# Nanobody variants against a Piscirickettsiaceae tetratricopeptide repeat protein

Target sequence: METPTNAISQSVSQQAQAAFVAGDHAEALSLLKQAIETDPNHPTWGLDLARMTFQTGRLAKAKAILASLPKSQRTTHEAKTLSTLFQFSEIIADAPEMNNLKDTLQQNPNHLESLYQLAAYWMLHHQIEKAMDCLLQSIRFDKTDRGGRAQQLLLAIFTLLQDDHPQQINAYRRQLQGILF

Starting nanobody (VHH): QVQLVESVGGLVQPGDSLRLSCAASGPTHSILAMAWFRQVPGKEREFVSHINSEGITNYADSVEGRFTISRDSAKRTVYLQMNTLAPEDTAAYYCAALFFWSLFPSRLENYASWGQGTLVTVSS

In silico complex, binder last:
Amino acid sequence: METPTNAISQSVSQQAQAAFVAGDHAEALSLLKQAIETDPNHPTWGLDLARMTFQTGRLAKAKAILASLPKSQRTTHEAKTLSTLFQFSEIIADAPEMNNLKDTLQQNPNHLESLYQLAAYWMLHHQIEKAMDCLLQSIRFDKTDRGGRAQQLLLAIFTLLQDDHPQQINAYRRQLQGILF
Amino acid sequence: QVQLVESVGGLVQPGDSLRLSCAASGPTHSILAMAWFRQVPGKEREFVSHINSEGITNYADSVEGRFTISRDSAKRTVYLQMNTLAPEDTAAYYCAALFFWSLFPSRLENYASWGQGTLVTVSS
Repeated sequence: METPTNAISQSVSQQAQAAFVAGDHAEALSLLKQAIETDPNHPTWGLDLARMTFQTGRLAKAKAILASLPKSQRTTHEAKTLSTLFQFSEIIADAPEMNNLKDTLQQNPNHLESLYQLAAYWMLHHQIEKAMDCLLQSIRFDKTDRGGRAQQLLLAIFTLLQDDHPQQINAYRRQLQGILF
Repeated sequence: QVQLVESVGGLVQPGDSLRLSCAASGPTHSILAMAWFRQVPGKEREFVSHINSEGITNYADSVEGRFTISRDSAKRTVYLQMNTLAPEDTAAYYCAALFFWSLFPSRLENYASWGQGTLVTVSS
């Protein structure tokens, strides 16, 4: 029986991450694209490509990559995280700056568009409680605004955080239930 | 590779202030956020503070109100102003850089680049 004699090698994901961290973004993307051609059903390479494409500033292309993945990959926790991240980024793409949103809310605390946009800013800045509070305030004032978009986003956040913060998320779920019923 | 270099720490008295800096060099355009962590000998490294490219900050409960993180993007430098220092703040302080967005920026495993660390000692 013959064992491999090659030196220890990094995975494609590790190589792409190292290239990206070193500033070689084109090389990182190329490594992942070439690997995907050899195994289109690999569980993580498509997600890595979507994430890195997003971080080069190409939101539309990153969304297209995520949408093109096999269903088994699109339903993973990482795919849901990326999908929600891309949604936050879309919400703020043409939004006023955070300070303008805060000024609007000082004058009109239930301004629904500003609550929705500010929640997305808070999520992108890792202020998860502030984001959820904005969304709950929006839902308390108008449950059905724009087809219930605030509730849809809040439920997406719950999905992302449920395993890591179950007691906090359960408390927010109870608040939402109290509003809806 | 991004390199992170902390300023020299120090030996100070309780109640004193100290300012640490961390200079980033190399391909820094990929950095999404900078953070400070600290490690007491024999314990795990713990989160202190985080600042992103928009200047939004987060702090561990144990330092909030006493420590301030800031940045100077022109110099690619992040600072930690430590006020009202106490013996429990004695630790090696590490600068770290985040390259991929994460829900939990206080988790040390999300940071790909680290400084060598600098010792801060608070004694009576």

The site spans several helices and loops of the tetratricopeptide repeat protein. The binder's CDR1 lies by target A22 and H25, CDR2 meets the target loop at H125–Q127, and CDR3 stretches from target Q17 to H165. Numbering is sequential along each chain, with no antibody scheme.

All structures and outcomes here are computed, not measured, and real binding may differ. Each variant is built on the baseline, the best design so far, and only an improvement is carried forward.

## 1. F99→L

Binder F99, in CDR3, rests on target V21 and makes a backbone hydrogen bond to target Q55. The F99→L variant is predicted to bind far less tightly than the baseline. The model cannot place it reliably, which suggests that leucine's hydrophobicity is no substitute for a flat ring here.

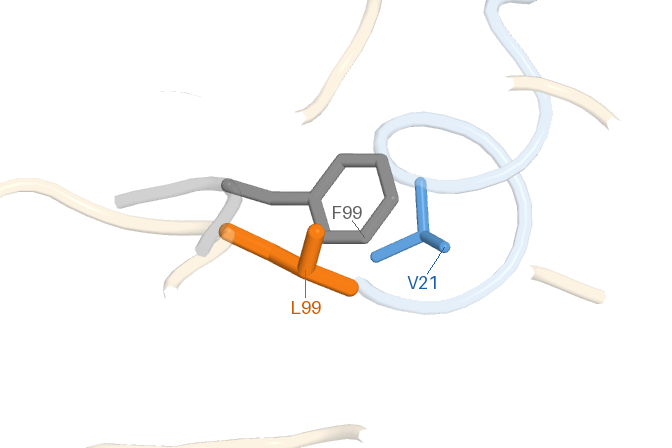
F99→L beside target V21, with the old side chain gray, the new one orange and the target blue. Throughout, dashed lines are the polar contacts of just the one model drawn; the description keeps to bonds found in a majority of the models.

## 2. H29→Y/I56→N/L103→F/F104→N

Binder H29 grazes target G23 and H25, while binder I56 meets target H125. In CDR3, L103 touches target L160, and F104 touches target L161, D164 and H165. For predicted binding, the combination is strongly detrimental. No dependable complex emerges. Trading hydrophobic side chains for asparagine may contribute, but no mutation is isolated.

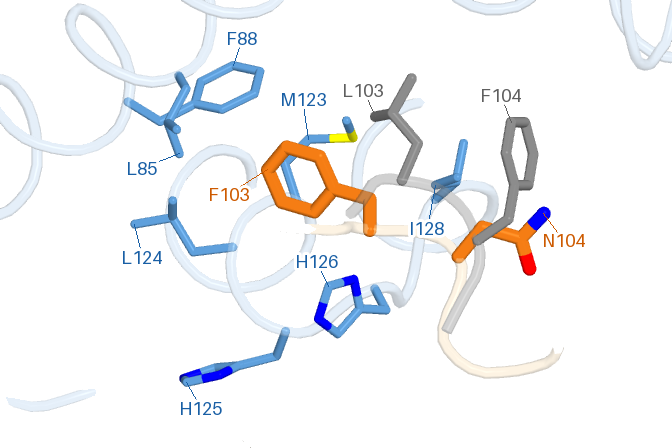
L103→F/F104→N laid onto the earlier pose, with target L85, F88, M123–H126 and I128.

## 3. F100→H

Binder F100, in CDR3, sits among target Q17, F20, R51 and M52. Modelled binding strength is far lower than for the baseline. The binder's placement becomes uncertain, perhaps because the smaller, more polar imidazole suits these side chains' nonpolar surfaces poorly.

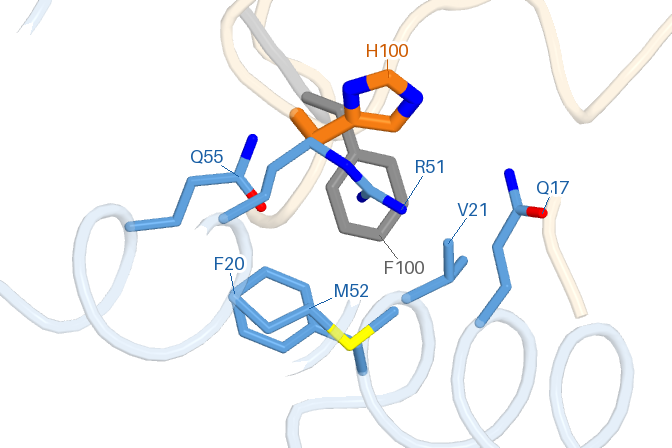
F100→H among target Q17, F20, V21, R51, M52 and Q55.

## 4. S102→L

Binder S102, in CDR3, hydrogen-bonds through its backbone to target H126. With S102→L, expected binding goes down sharply. There is no trustworthy arrangement to inspect. A backbone bond does not require serine, so the trouble may be leucine's greasy, branched bulk disturbing the loop.

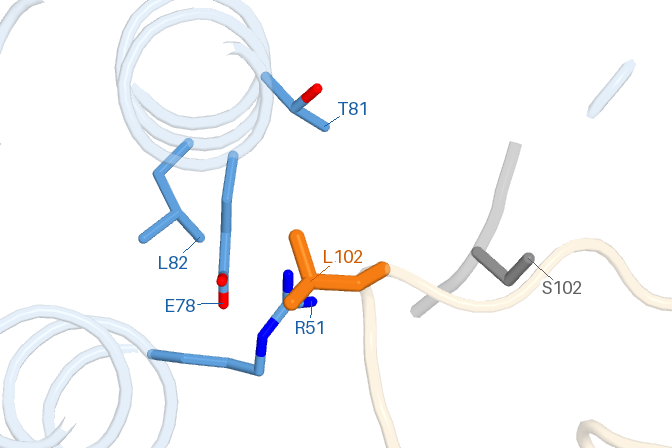
S102→L laid onto the earlier pose, with target R51, E78, T81 and L82.

## 5. F100→Y

This mutation adds a hydroxyl to the binder ring lying against target Q17, F20, R51 and M52. Introducing it brings a large decline in predicted binding. The model settles on no convincing complex. The pocket may lack either room or a hydrogen-bond partner for the hydroxyl.

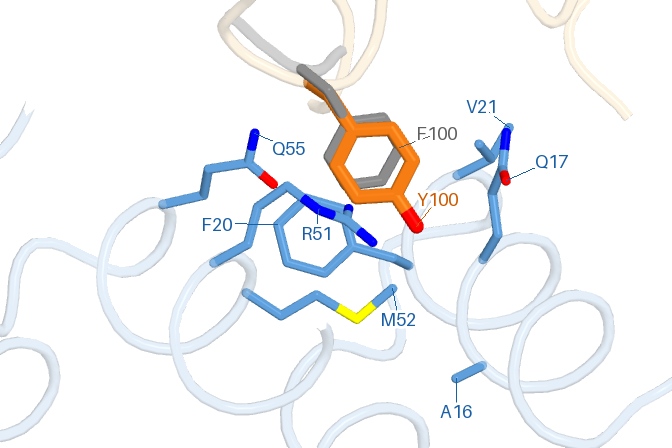
F100→Y among target A16, Q17, F20, V21, R51, M52 and Q55.

## 6. L103→W

Binder L103 leans on target L160. The L103→W variant is predicted to bind more tightly and becomes the baseline.

Tryptophan keeps that contact, reaches target T81, T84, L85, F88, M123 and L124, and hydrogen-bonds to the backbone of target T81. Binder E54 gains a hydrogen bond to target H125, while binder N52, W101 and S102 lose hydrogen bonds to target H125, L124 and H126, respectively. In this background, wider coverage of mostly nonpolar helix surface probably outweighs the losses.

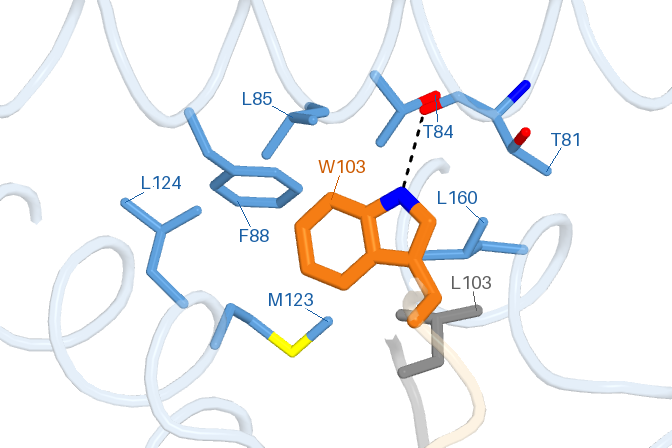
L103→W with target T81, T84, L85, F88, M123, L124 and L160.

## 7. W103→Y

Binder W103 covers the target patch around L85, M123 and L160 and bonds to target T81's backbone. For computed binding, W103→Y is severely detrimental. The docking is unreliable. Since the smaller leucine supports a complex, size alone is an unlikely cause; tyrosine's hydroxyl may sit badly in nonpolar surroundings.

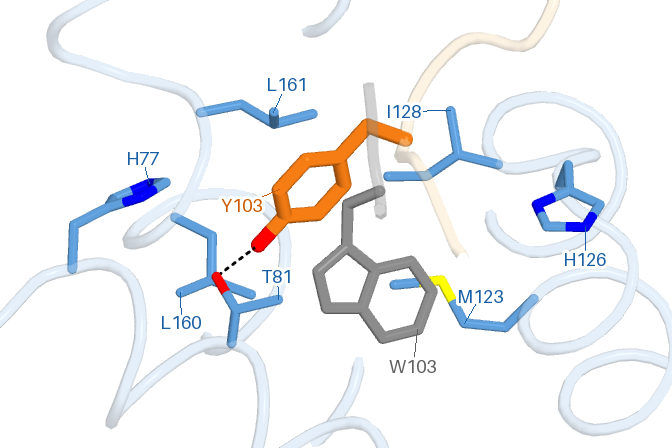
W103→Y with target H77, T81, M123, H126, I128, L160 and L161.

## 8. N58→D

Binder N58, in CDR2, hydrogen-bonds to target Q127. Predicted binding strength is lower than for the baseline. Aspartate holds no lasting target contact, although binder S102 regains its backbone bond to target H126. The mutation removes a hydrogen-bond donor and adds a charge, either of which could explain the loss.

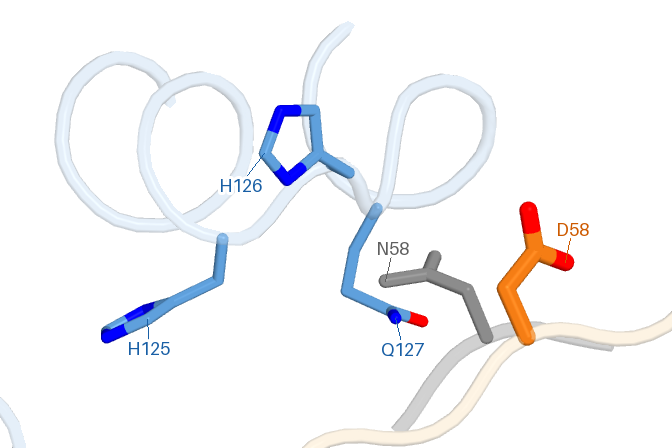
N58→D beside target H125, H126 and Q127.

## 9. L32→V/I56→N/W103→L/F104→N

Binder L32 brushes target Q55, and binder I56 contacts target H125 and Q127. Binder W103 covers the patch around target M123, and binder F104 meets target L161 and D164. With these mutations, modelled binding drops steeply.

The nanobody docks differently: its V32 meets target H126, its N56 target Q168, and its L103 target R51 and E78, while its N104 only skims target D164. The combined loss of hydrophobic surface may undermine the original orientation.

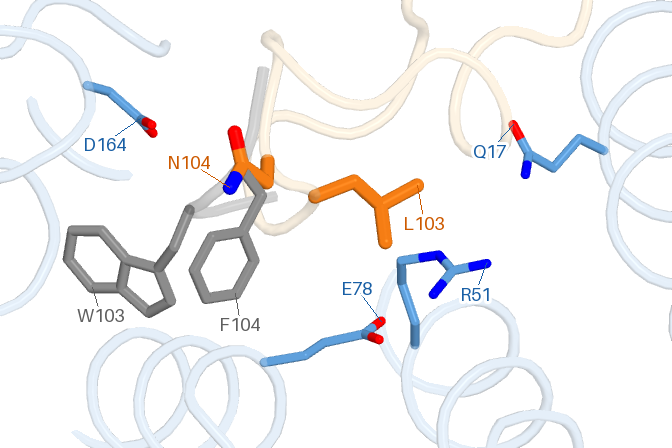
W103→L/F104→N, with the old binder laid onto the new pose, near target Q17, R51, E78 and D164.

## 10. F99→Y

Binder F99 contacts target V21, with its backbone bonded to target Q55. Introducing F99→Y gives no real shift in predicted binding, so the baseline stands. Tyrosine preserves both interactions. Binder H29 picks up target G23, and binder F100 loses target V21. Set beside the leucine result, this suggests that the ring is what matters.

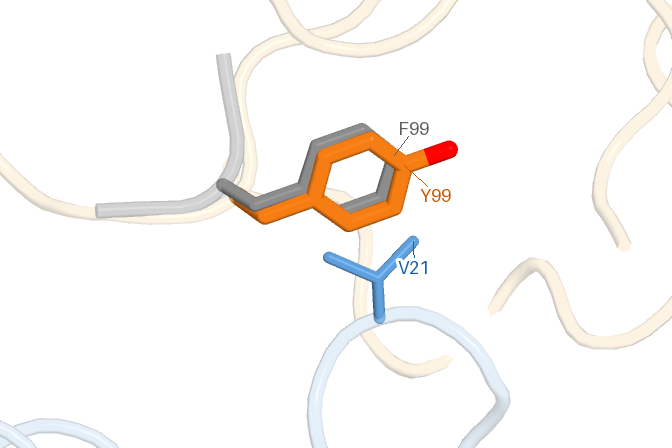
F99→Y beside target V21.

## 11. S30→I/L32→R/N52→F/S113→K

Binder S30, in CDR1, hydrogen-bonds to target H25 and the backbone of target F20. Binder L32, N52 and S113 lightly touch target Q55, H125 and V21, respectively. This variant is expected to bind much less tightly than the baseline. It has no well-defined placement. Losing binder S30's hydroxyl, adding bulk and adding positive charge are all possible causes.

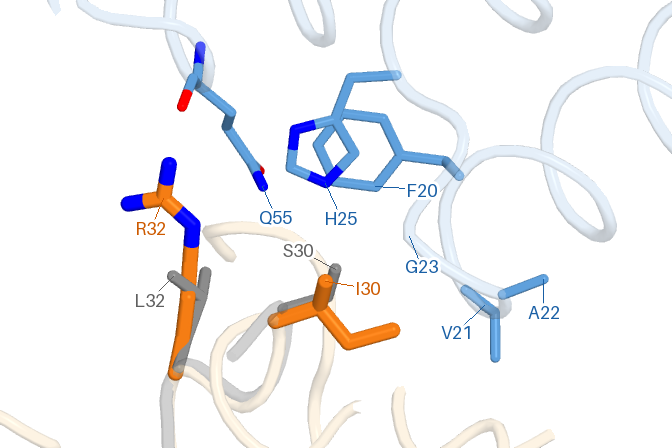
S30→I/L32→R laid onto the earlier pose, with target F20–G23, H25 and Q55.

## 12. A33→L/E54→V/F99→Y/S102→N

Binder A33, in CDR1, has no stable target contact, and binder E54 hydrogen-bonds to target H125. Binder F99 engages target V21 and Q55, while binder S102 grazes target H126. For predicted binding, the set is beneficial, and all four mutations enter the baseline.

Binder L33 and V54 brush target H126 and H125, respectively, and binder Y99 keeps its predecessor's contacts. Binder N102 makes a backbone bond to target H126, and binder N52 bonds to target H125 again. Binder S30 switches from target H25 to target V21's backbone, and binder W103 loses target L124. No single mutation can be credited from this variant.

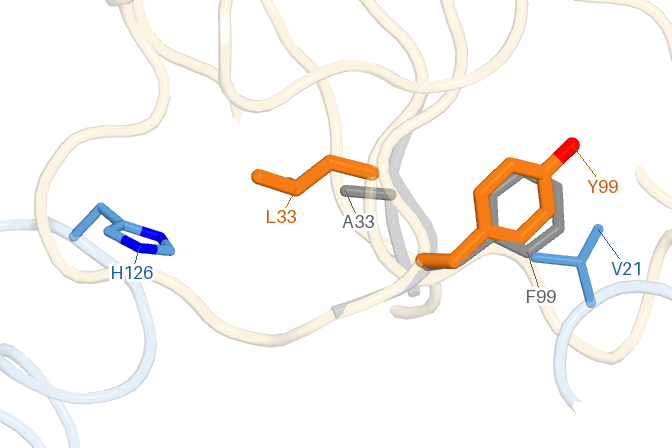
F99→Y/A33→L with target V21 and H126.

## 13. F100→N

Binder F100 nestles among target Q17, F20, V21, R51 and M52. Computed binding strength is far below the baseline's. The model finds no credible fit, probably because a small polar amide cannot fill the phenyl ring's place.

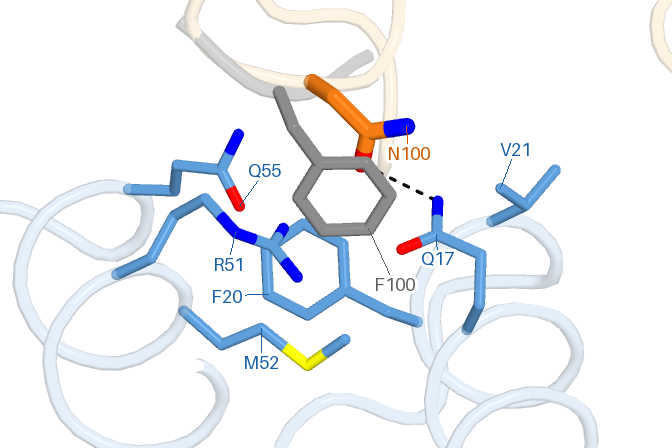
F100→N among target Q17, F20, V21, R51, M52 and Q55.

## 14. W103→L

Binder W103 touches target T81, T84, L85, F88, M123 and L160 and bonds to target T81's backbone. With W103→L, predicted binding stays about the same, and the baseline keeps tryptophan.

Leucine contacts target T81, L160 and L161. Binder L33 settles against target H126, binder S30 returns to target H25, and binder W101 trades its bond to target Q55 for one to target M123's backbone. Binder N102 loses its backbone bond. These adjustments may compensate for the smaller side chain, so tryptophan's advantage seems to depend on the background.

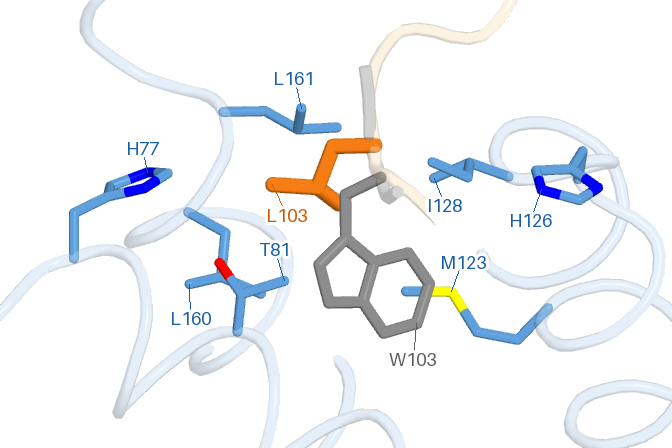
W103→L with target H77, T81, M123, H126, I128, L160 and L161.

## 15. I56→N/W101→P/W103→L/F104→N

Binder W101 lies against target L85, L124 and H126, with a backbone bond to target Q55. Binder I56 meets target H125 and Q127, binder W103 the patch around target M123, and binder F104 target D164. Introducing these mutations produces a large decline in expected binding.

The interface cannot be modelled with confidence. W103→L alone is neutral on this baseline, which points to the other mutations or the combination. Proline removes a large ring and constrains the backbone, while the asparagines remove hydrophobic surface.

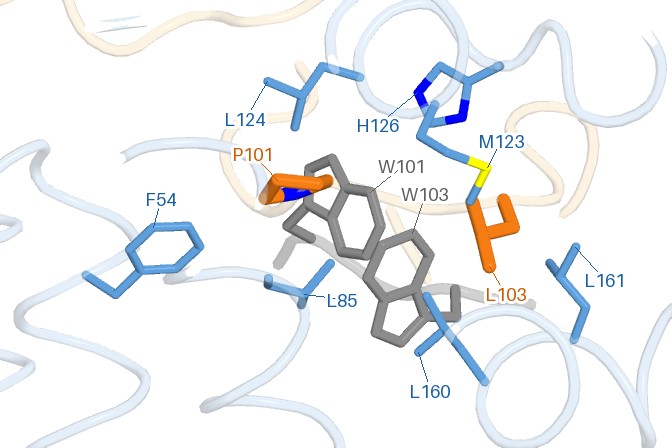
W103→L/W101→P with target F54, L85, M123, L124, H126, L160 and L161.

## 16. N102→S

Binder N102 bonds through its backbone to target H126. The N102→S variant is predicted to bind more tightly than the baseline and replaces it.

Serine only grazes target H126. Binder P27 gains target G23, binder L33 presses against target H126, and binder S30 swaps target V21's backbone for target H25. Backbone bonds from binder T57 and W101 to target Q127 and Q55 disappear. These contacts do not clearly explain the gain, though a smaller side chain may let the loop settle better.

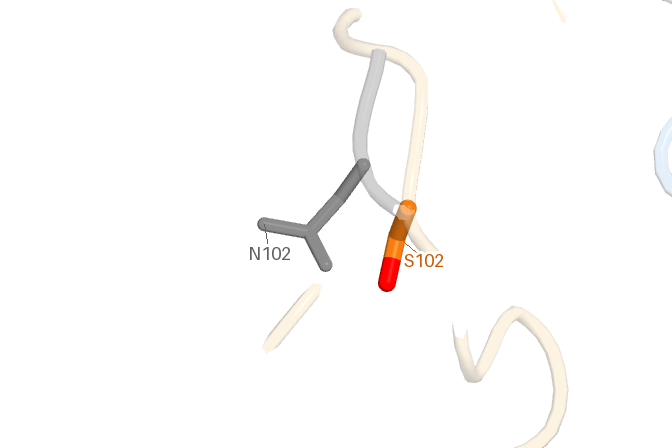
N102→S, with no target residue close enough to be drawn.

## The resulting design

Variant 16 is the best overall: QVQLVESVGGLVQPGDSLRLSCAASGPTHSILLMAWFRQVPGKEREFVSHINSVGITNYADSVEGRFTISRDSAKRTVYLQMNTLAPEDTAAYYCAALYFWSWFPSRLENYASWGQGTLVTVSS

It carries A33→L/E54→V/F99→Y/L103→W and is predicted to bind far better than the start, with a confidently modelled interface. Because F99→Y alone is neutral and restoring binder S102 helps, variant 12's gain probably involves A33→L, E54→V or both.

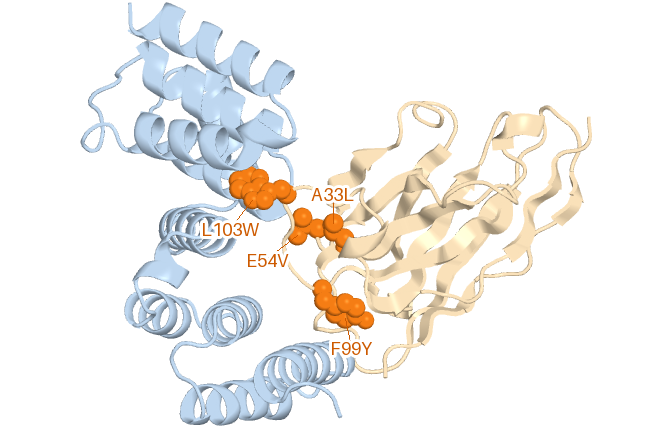
The whole final complex, with the target pale blue, the binder pale orange and side chains that differ from the start as orange spheres.

## What this target wants

The predictions favor an aromatic CDR3. Binder position 100 needs phenylalanine against target F20, R51 and M52, as histidine, tyrosine and asparagine all fare badly. Position 99 accepts phenylalanine or tyrosine over target V21, but not leucine. Position 103 suits tryptophan, which ends up among target T81, M123, I128, I157, L160 and L161; leucine matches it in one background, whereas tyrosine does poorly. At 102, serine is preferred to asparagine, and leucine is best avoided.

Binder W101 and F104 extend the hydrophobic surface, as does I56 in CDR2. Their replacements appear only in combinations, all strongly disfavored, so keeping them is the cautious choice.

Around this core, the predictions favor a neutral amide over aspartate at binder 58, facing target Q127, and hydrophobic residues at 33 and 54, taken together, facing target H126 and H125. The best model also retains hydrogen bonds from binder S30 and N52 to target H25 and H125, and a salt bridge from binder R107 to target D164, though none of these is tested alone.